Minibinder design against a bacterial short chain dehydrogenase

The target is a bacterial short chain dehydrogenase, possibly a single domain of it.

Target sequence: MPDKVYVITGPTSGFGRRTALELAEHGTVVLVGRNAAKLDDVRSSIEGRGGKAVSVLCDLSDLTSVRRAVAQITELGLPITGVLNNAGIFPNRPGTNALG

Starting binder: MKVRILYFNNVDPDELAKAMKKKVKFLFGDGNVKFTVNKKYLEIEIEIPDADEDDEEEEEKEAEKLIKLIKDIFVDN

Co-folded model of the target and the binder:
């Protein structure tokens, strides 16, 4: 029953944005990035097409920000299908609780 | 550019990795691909060489291959 859920870092760049839009046709995308306005733009594009998106603000150069973002994603309680790390430094296991 | 694809499923990640290794290494080159497998997930790390700024067609081809792979993993499994 639950939709597939994809966590994507760097979702506002060309490749990342294309991938987020493609995956949003198949599940909920969690958009992780440091620019709130750009994240909102991508989320609005997805929602405008009938897709589901969640924005999570995260400065990947700041470990505290990363830990906070991981906590936010974990609190969603969604069954994470996959993580795409396009930005290169986000923890590959943001939902340790989701893994068990 | 380095892209990490992390996939969680209820299928054996080791068997999925074995099934995918040949195809992924063919598409991106043996030296550009690293598989990490544990009991809970499959991780594929792919190094995409930076394209020259004046070779936009090569950039599009690389992006297209990668998006297709991501969808194959995330959507078709």

All structures and outcomes here come from a structural model and are plausible predictions that no experiment has checked.

The first design makes L6→A, Y7→R, F8→E and L66→F. Binder L6 and F8, along the first strand, pair backbones with target V83 and T81. Y7 rests against target T81, and L66, in the second helix, against target F15. The predicted effect is strongly negative, and no reliable complex emerges. Stripping hydrophobic side chains from the pairing strand may be responsible. The starting binder remains the working design.

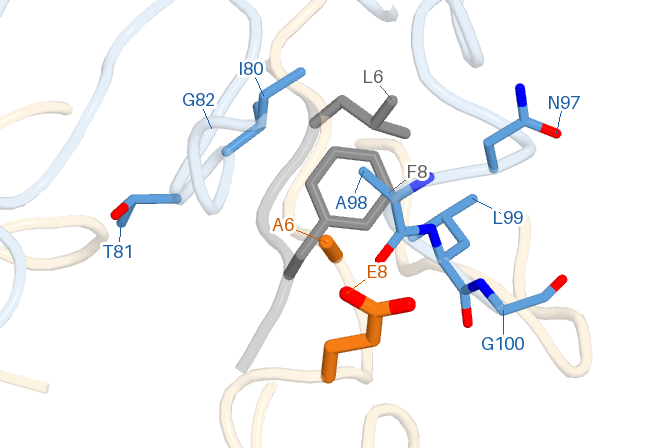
L6→A and F8→E overlaid on the earlier pose near target I80, T81 and G82, with old side chains gray, new ones orange and target residues blue. The close-ups each come from a single predicted structure, whose polar contacts are dashed; the text follows the consensus of the predictions, so the two can differ.

Next come Y7→F, F74→W, V75→A and N77→D. Y7 contacts target T81, F74 nestles among target Y6, L23 and G82, V75 meets target H26, and N77 grazes target K4. This is a far poorer predicted binder, again without a dependable pose. Tryptophan may crowd the site while alanine leaves a gap beside it.

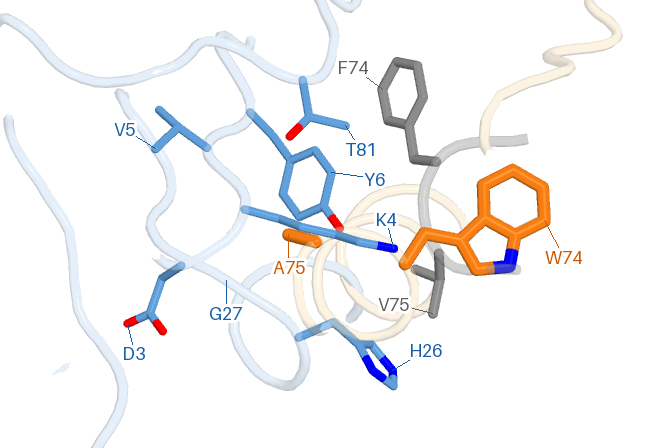
F74→W and V75→A overlaid on the earlier pose near target K4, Y6 and H26.

Another design combines R4→N, L6→R, N10→D and I70→T. Binder R4 bonds to target N85 and G88, L6 lies on target V83, N10 has no lasting contact, and I70 touches target F15, T19, L23 and L84. The set is expected to hurt. N4 and R6 reach target I89 and N92 respectively, but T70 loses F15 and L23. A small polar residue probably suits that hydrophobic patch badly.

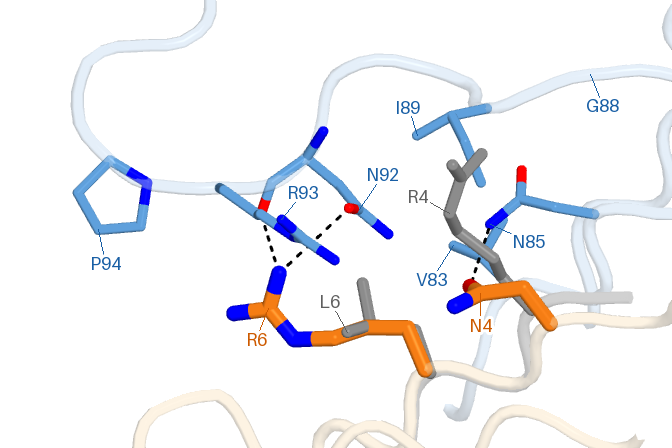
R4→N and L6→R beside target V83, N85, I89 and N92.

R4→Q, I5→L, A63→H and D72→E follow. R4 pairs with target N85, I5 only brushes target V83 and L84, A63 skims target F15 and R18, and D72 is clear of the interface. The result is a better predicted binder and becomes the working design. Q4 keeps the pairing, adds a hydrogen bond to target N85 and touches I89. L5 settles on target L84 and H63 on F15. A closer fit plausibly helps, though no single change can be credited.

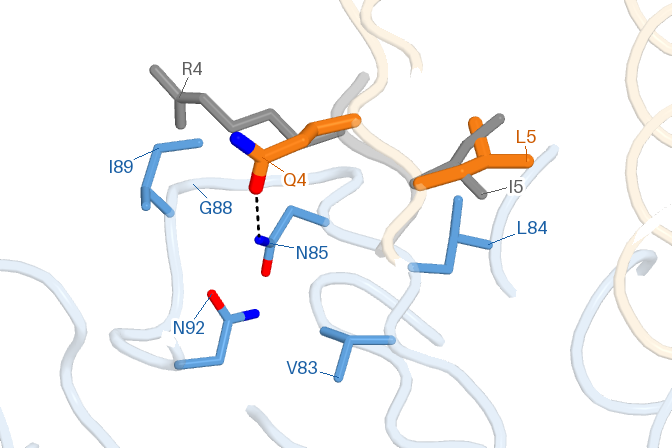
R4→Q and I5→L beside target L84, N85 and I89.

V3→W, Q4→S and Y7→H all fall in the first strand, where V3 lightly touches target F15 and L84 to N86, Q4 bonds to target N85, and Y7 leans on target T81. They are expected to hurt badly. The strand slips by two residues: binder K2 now pairs with target N85, and S4 with V83. W3 takes over target L84 from L5, so its bulk may favor the shifted register.

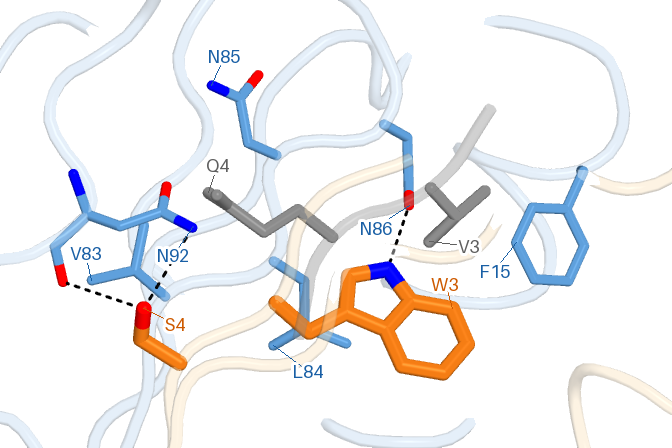
Q4→S and V3→W near target V83, L84 and N85, with the old binder overlaid on the new pose.

The next design carries V3→N, L6→M, I67→L and F74→L. V3 is at the margin, L6 touches target V83 and N92, I67 spans target F15, R18 and E22, and F74 contacts target Y6, L23, G82 and V83. The predicted effect is sharply negative. M6 preserves its contacts, but L67 leaves target F15 and R18, and L74 retains only Y6. Leucine likely cannot fill the space the ring occupied.

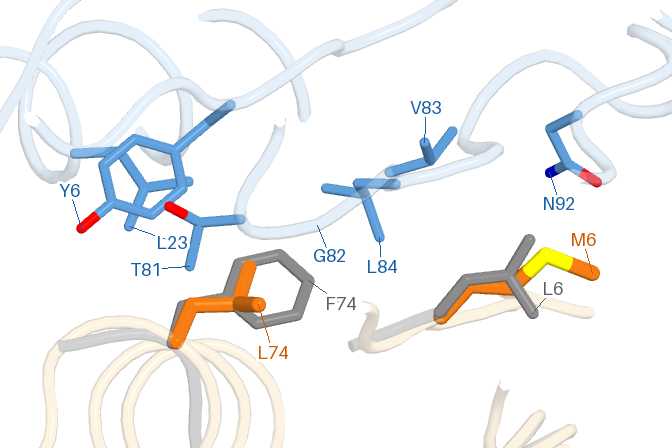
F74→L and L6→M among target Y6, L23, V83 and N92.

With L5→M, Y7→T, H63→W and K71→N, the changes replace residues touching target L84, T81, F15 and E22 respectively, the last through a salt bridge. This makes a poorer predicted binder. W63 spreads over target G14, F15 and R18, but M5 and T7 hardly engage, and N71 offers E22 only a neutral partner. Those losses may outweigh the larger ring.

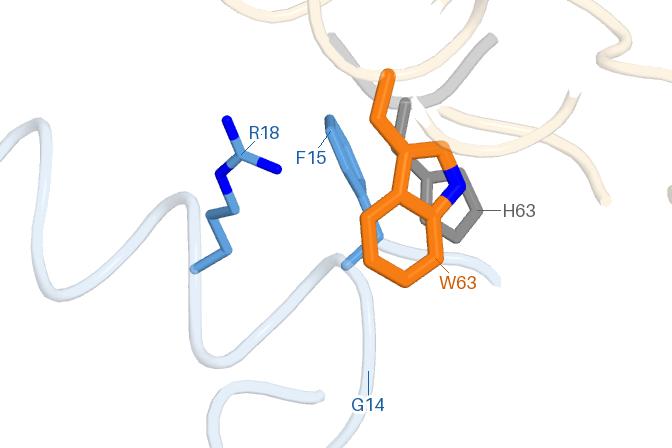
H63→W beside target G14, F15 and R18.

L5→V, F8→I, L66→N and V75→L come next. The old side chains lie against target L84, I80 and T81, F15, and H26, in that order. The predicted effect is heavily negative, and the model cannot place the binder with confidence. Smaller strand side chains and a polar group facing target F15 are possible causes.

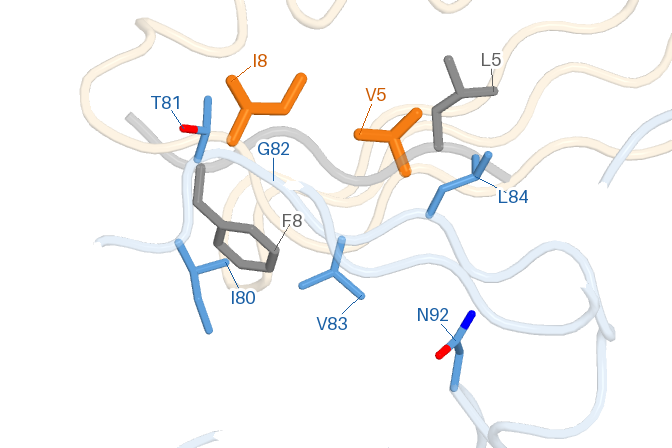
F8→I and L5→V near target I80, T81 and L84.

One design joins L6→R with the loop changes N9→G and A51→E. L6 pairs with target V83 and touches both it and N92, while N9 and A51 make no sustained contact. The combination is expected to help and is carried into the working design. R6 keeps the pairing and the target N92 contact but no longer packs against V83. G9 just grazes target T81, and E51 stays free. These contacts do not explain the gain, and L6→R also appeared in an earlier, poorer design.

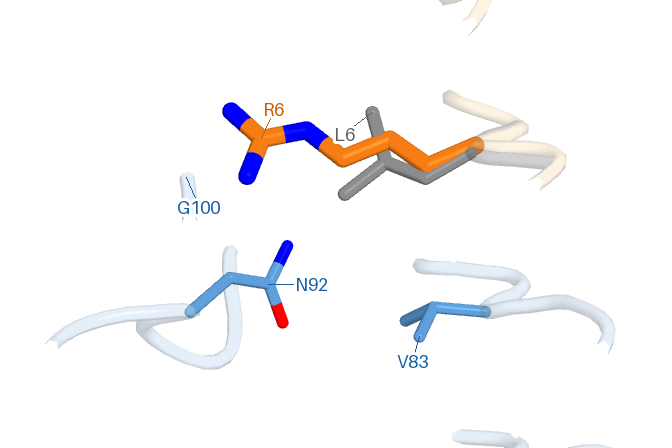
L6→R beside target V83 and N92.

R6→M, K40→W and V75→N alter the residue next to target V83 and N92, a loop residue off the interface, and the helix residue on target H26. The outcome is a much poorer predicted binder. M6 mirrors arginine's contacts, N75 adds a hydrogen bond to target Y6, and binder Y7 leaves target T81. Such modest shifts give no clear reason for the drop.

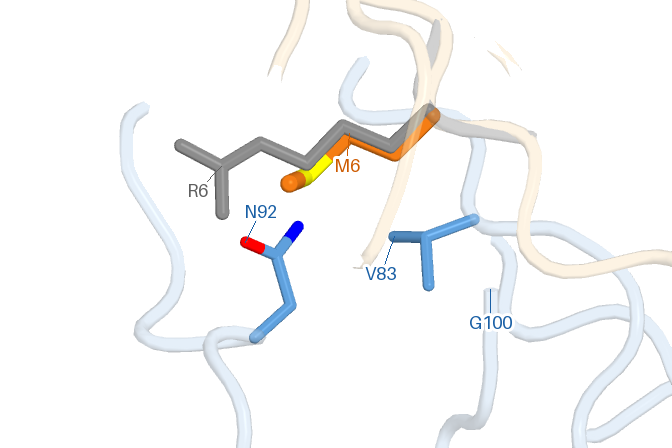
R6→M beside target V83 and N92.

In D12→P, K40→A and L66→A, only L66 has a steady partner, target F15. The predicted effect is about neutral, so the working design stands. A66 still reaches target F15, and binder V3 and I48 join it there. Neighbors may be compensating for the smaller side chain.

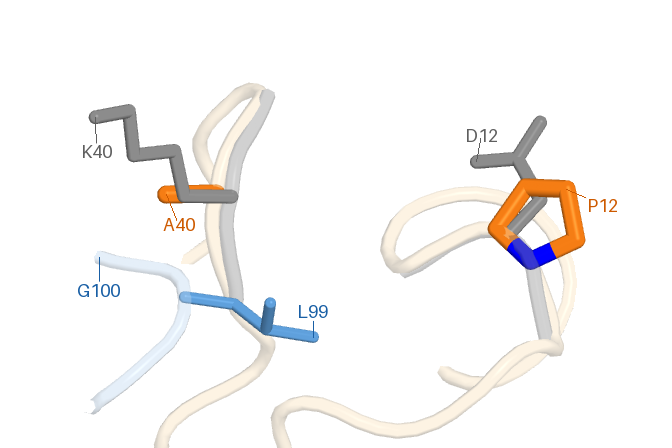
K40→A and D12→P, shown with target L99 and G100.

The following design has L5→F, Y41→L and E64→R. L5 sits on target L84, Y41 lies outside the interface, and E64 forms a salt bridge with target R18. These changes are expected to hurt considerably. F5 keeps target L84, but R64 has no partner and I70 loses target T19. Putting a positive charge near target R18 is a likely cost.

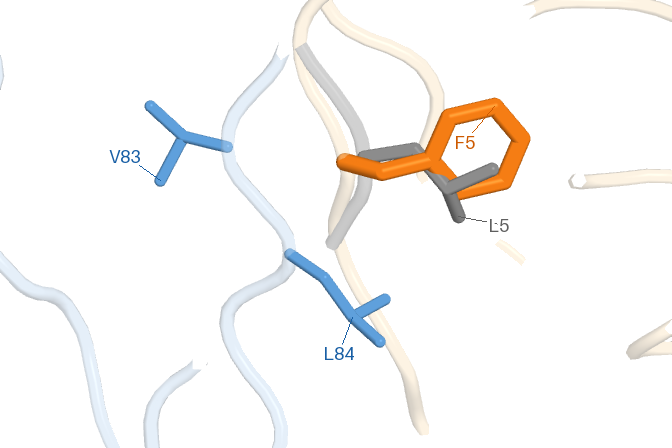
L5→F beside target V83 and L84.

F8→E, E60→P, E64→V and F74→P are tried together. F8 covers target I80, T81 and V83, E60 brushes target R18, E64 bridges to it, and F74 fills the site by target Y6 and L23. The design is a far poorer predicted binder with no trustworthy pose. Both aromatic anchors and a salt bridge are removed, and prolines probably disrupt the helix.

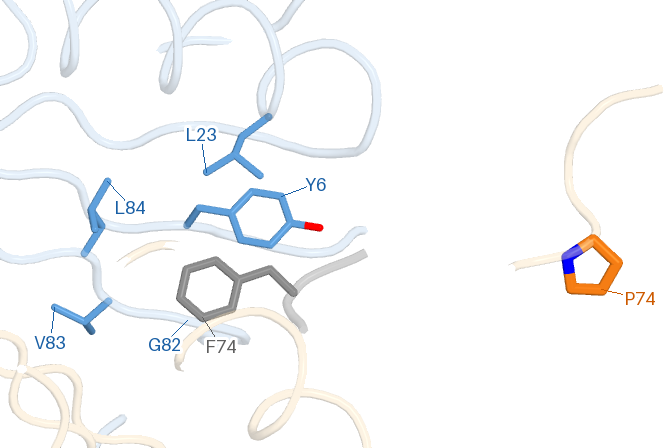
F74→P overlaid on the earlier pose near target Y6, L23 and G82.

Then come M1→R, E60→Q, L66→V and F74→Y. M1 and L66 contact target F15, E60 is loosely near target R18, and F74 occupies its site at target Y6 and L23. The predicted effect is negative. V66 holds its contact, R1 abandons target F15 for N86, and Y74 hydrogen bonds to the backbone of target V83 instead of packing there. Trading hydrophobic contact for polar bonds seems not to pay here.

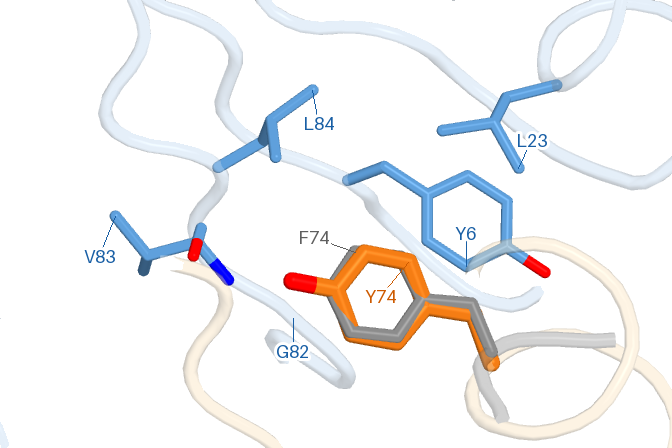
F74→Y among target Y6, L23, G82 and V83.

R6→Y, H63→M, I70→L and V75→I replace side chains touching target N92, F15, the T19, L23 and L84 patch, and H26 respectively. A much poorer predicted binder results. Y6 of the binder moves from target N92 to V83, M63 adds target R18, L70 swaps target L23 for F15, and I75 picks up L23. Contacts are mostly redistributed and leave the large loss unexplained.

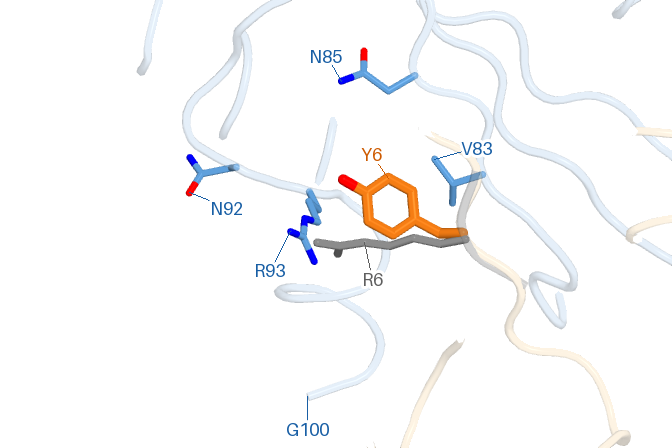
R6→Y beside target V83 and N92.

Q4→R, L5→I, R6→S and H63→I affect residues that meet target N85 and I89, L84, N92, and F15 in turn. They are expected to hurt. R4 and S6 keep only backbone pairing, while I5 and I63 make glancing contact. This suggests that side-chain fit matters even when the strand stays paired.

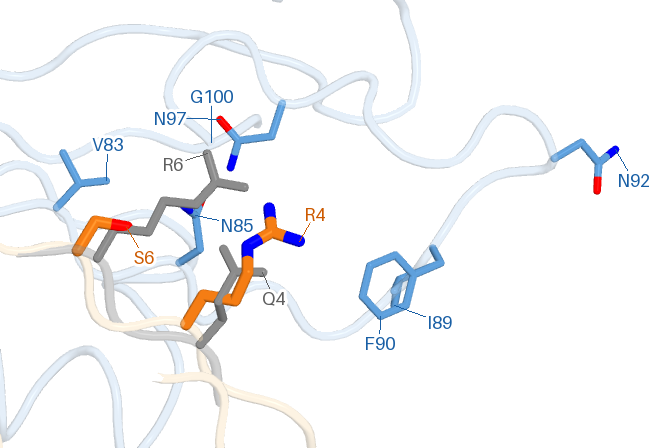
Q4→R and R6→S beside target V83, N85, I89 and N92.

A further design makes K40→R, K71→A and V75→L. K40 is off the interface, K71 forms a salt bridge with target E22, and V75 touches target H26 while its backbone bonds to target K4. The predicted effect is strongly negative. A71 contacts nothing, and L75 gains target Y6 and L23 but loses the K4 bond. The missing salt bridge may matter, as the design with K71→N also suggests.

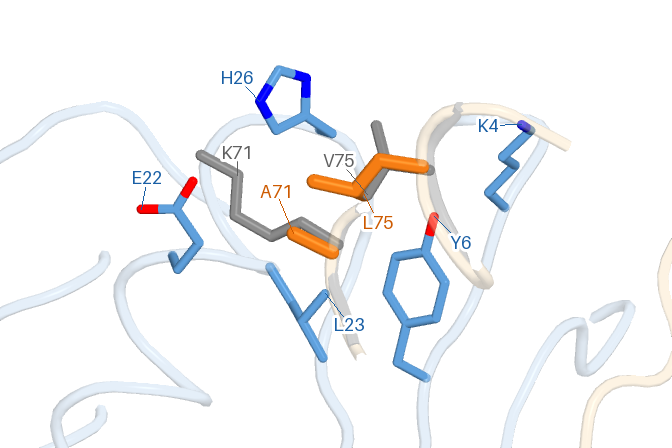
V75→L and K71→A near target K4, Y6, E22, L23 and H26.

The best design overall carries R4→Q, I5→L, L6→R, N9→G, A51→E, A63→H and D72→E. It is a far better predicted binder than the start, with a confidently modelled interface.

Best design: MKVQLRYFGNVDPDELAKAMKKKVKFLFGDGNVKFTVNKKYLEIEIEIPDEDEDDEEEEEKEHEKLIKLIKEIFVDN

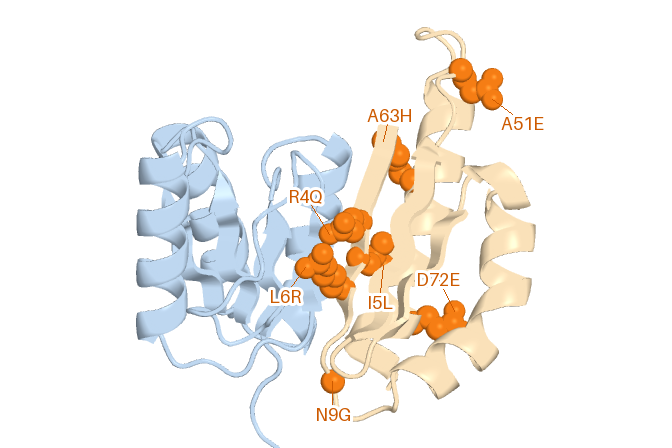
The whole complex, with the target pale blue, the binder pale orange and side chains that differ from the start as orange spheres.

The predictions favor a binder that pairs a strand with the target's edge and lays a helix alongside, though no change was tested alone. Binder positions 4, 6 and 8 pair with target N85, V83 and T81. The preferred side chains are a neutral amide at 4, leucine at 5 against target L84, a long residue such as arginine at 6 reaching target N92, and aromatics at 7 and 8.

On the helix, the model favors hydrophobic I67 and I70 across target F15, T19 and L23, with H63 also on F15. It prefers phenylalanine at 74, between target Y6 and L23, and compact valine at 75 by target H26. Opposite charges suit the flank, with binder E64 facing target R18 and K71 facing E22. Position 66 appears to tolerate alanine. The predictions argue against bulk at 3 that might shift the strand, polar residues at 8 or 70, helix prolines, lost salt bridges and replacement of F74.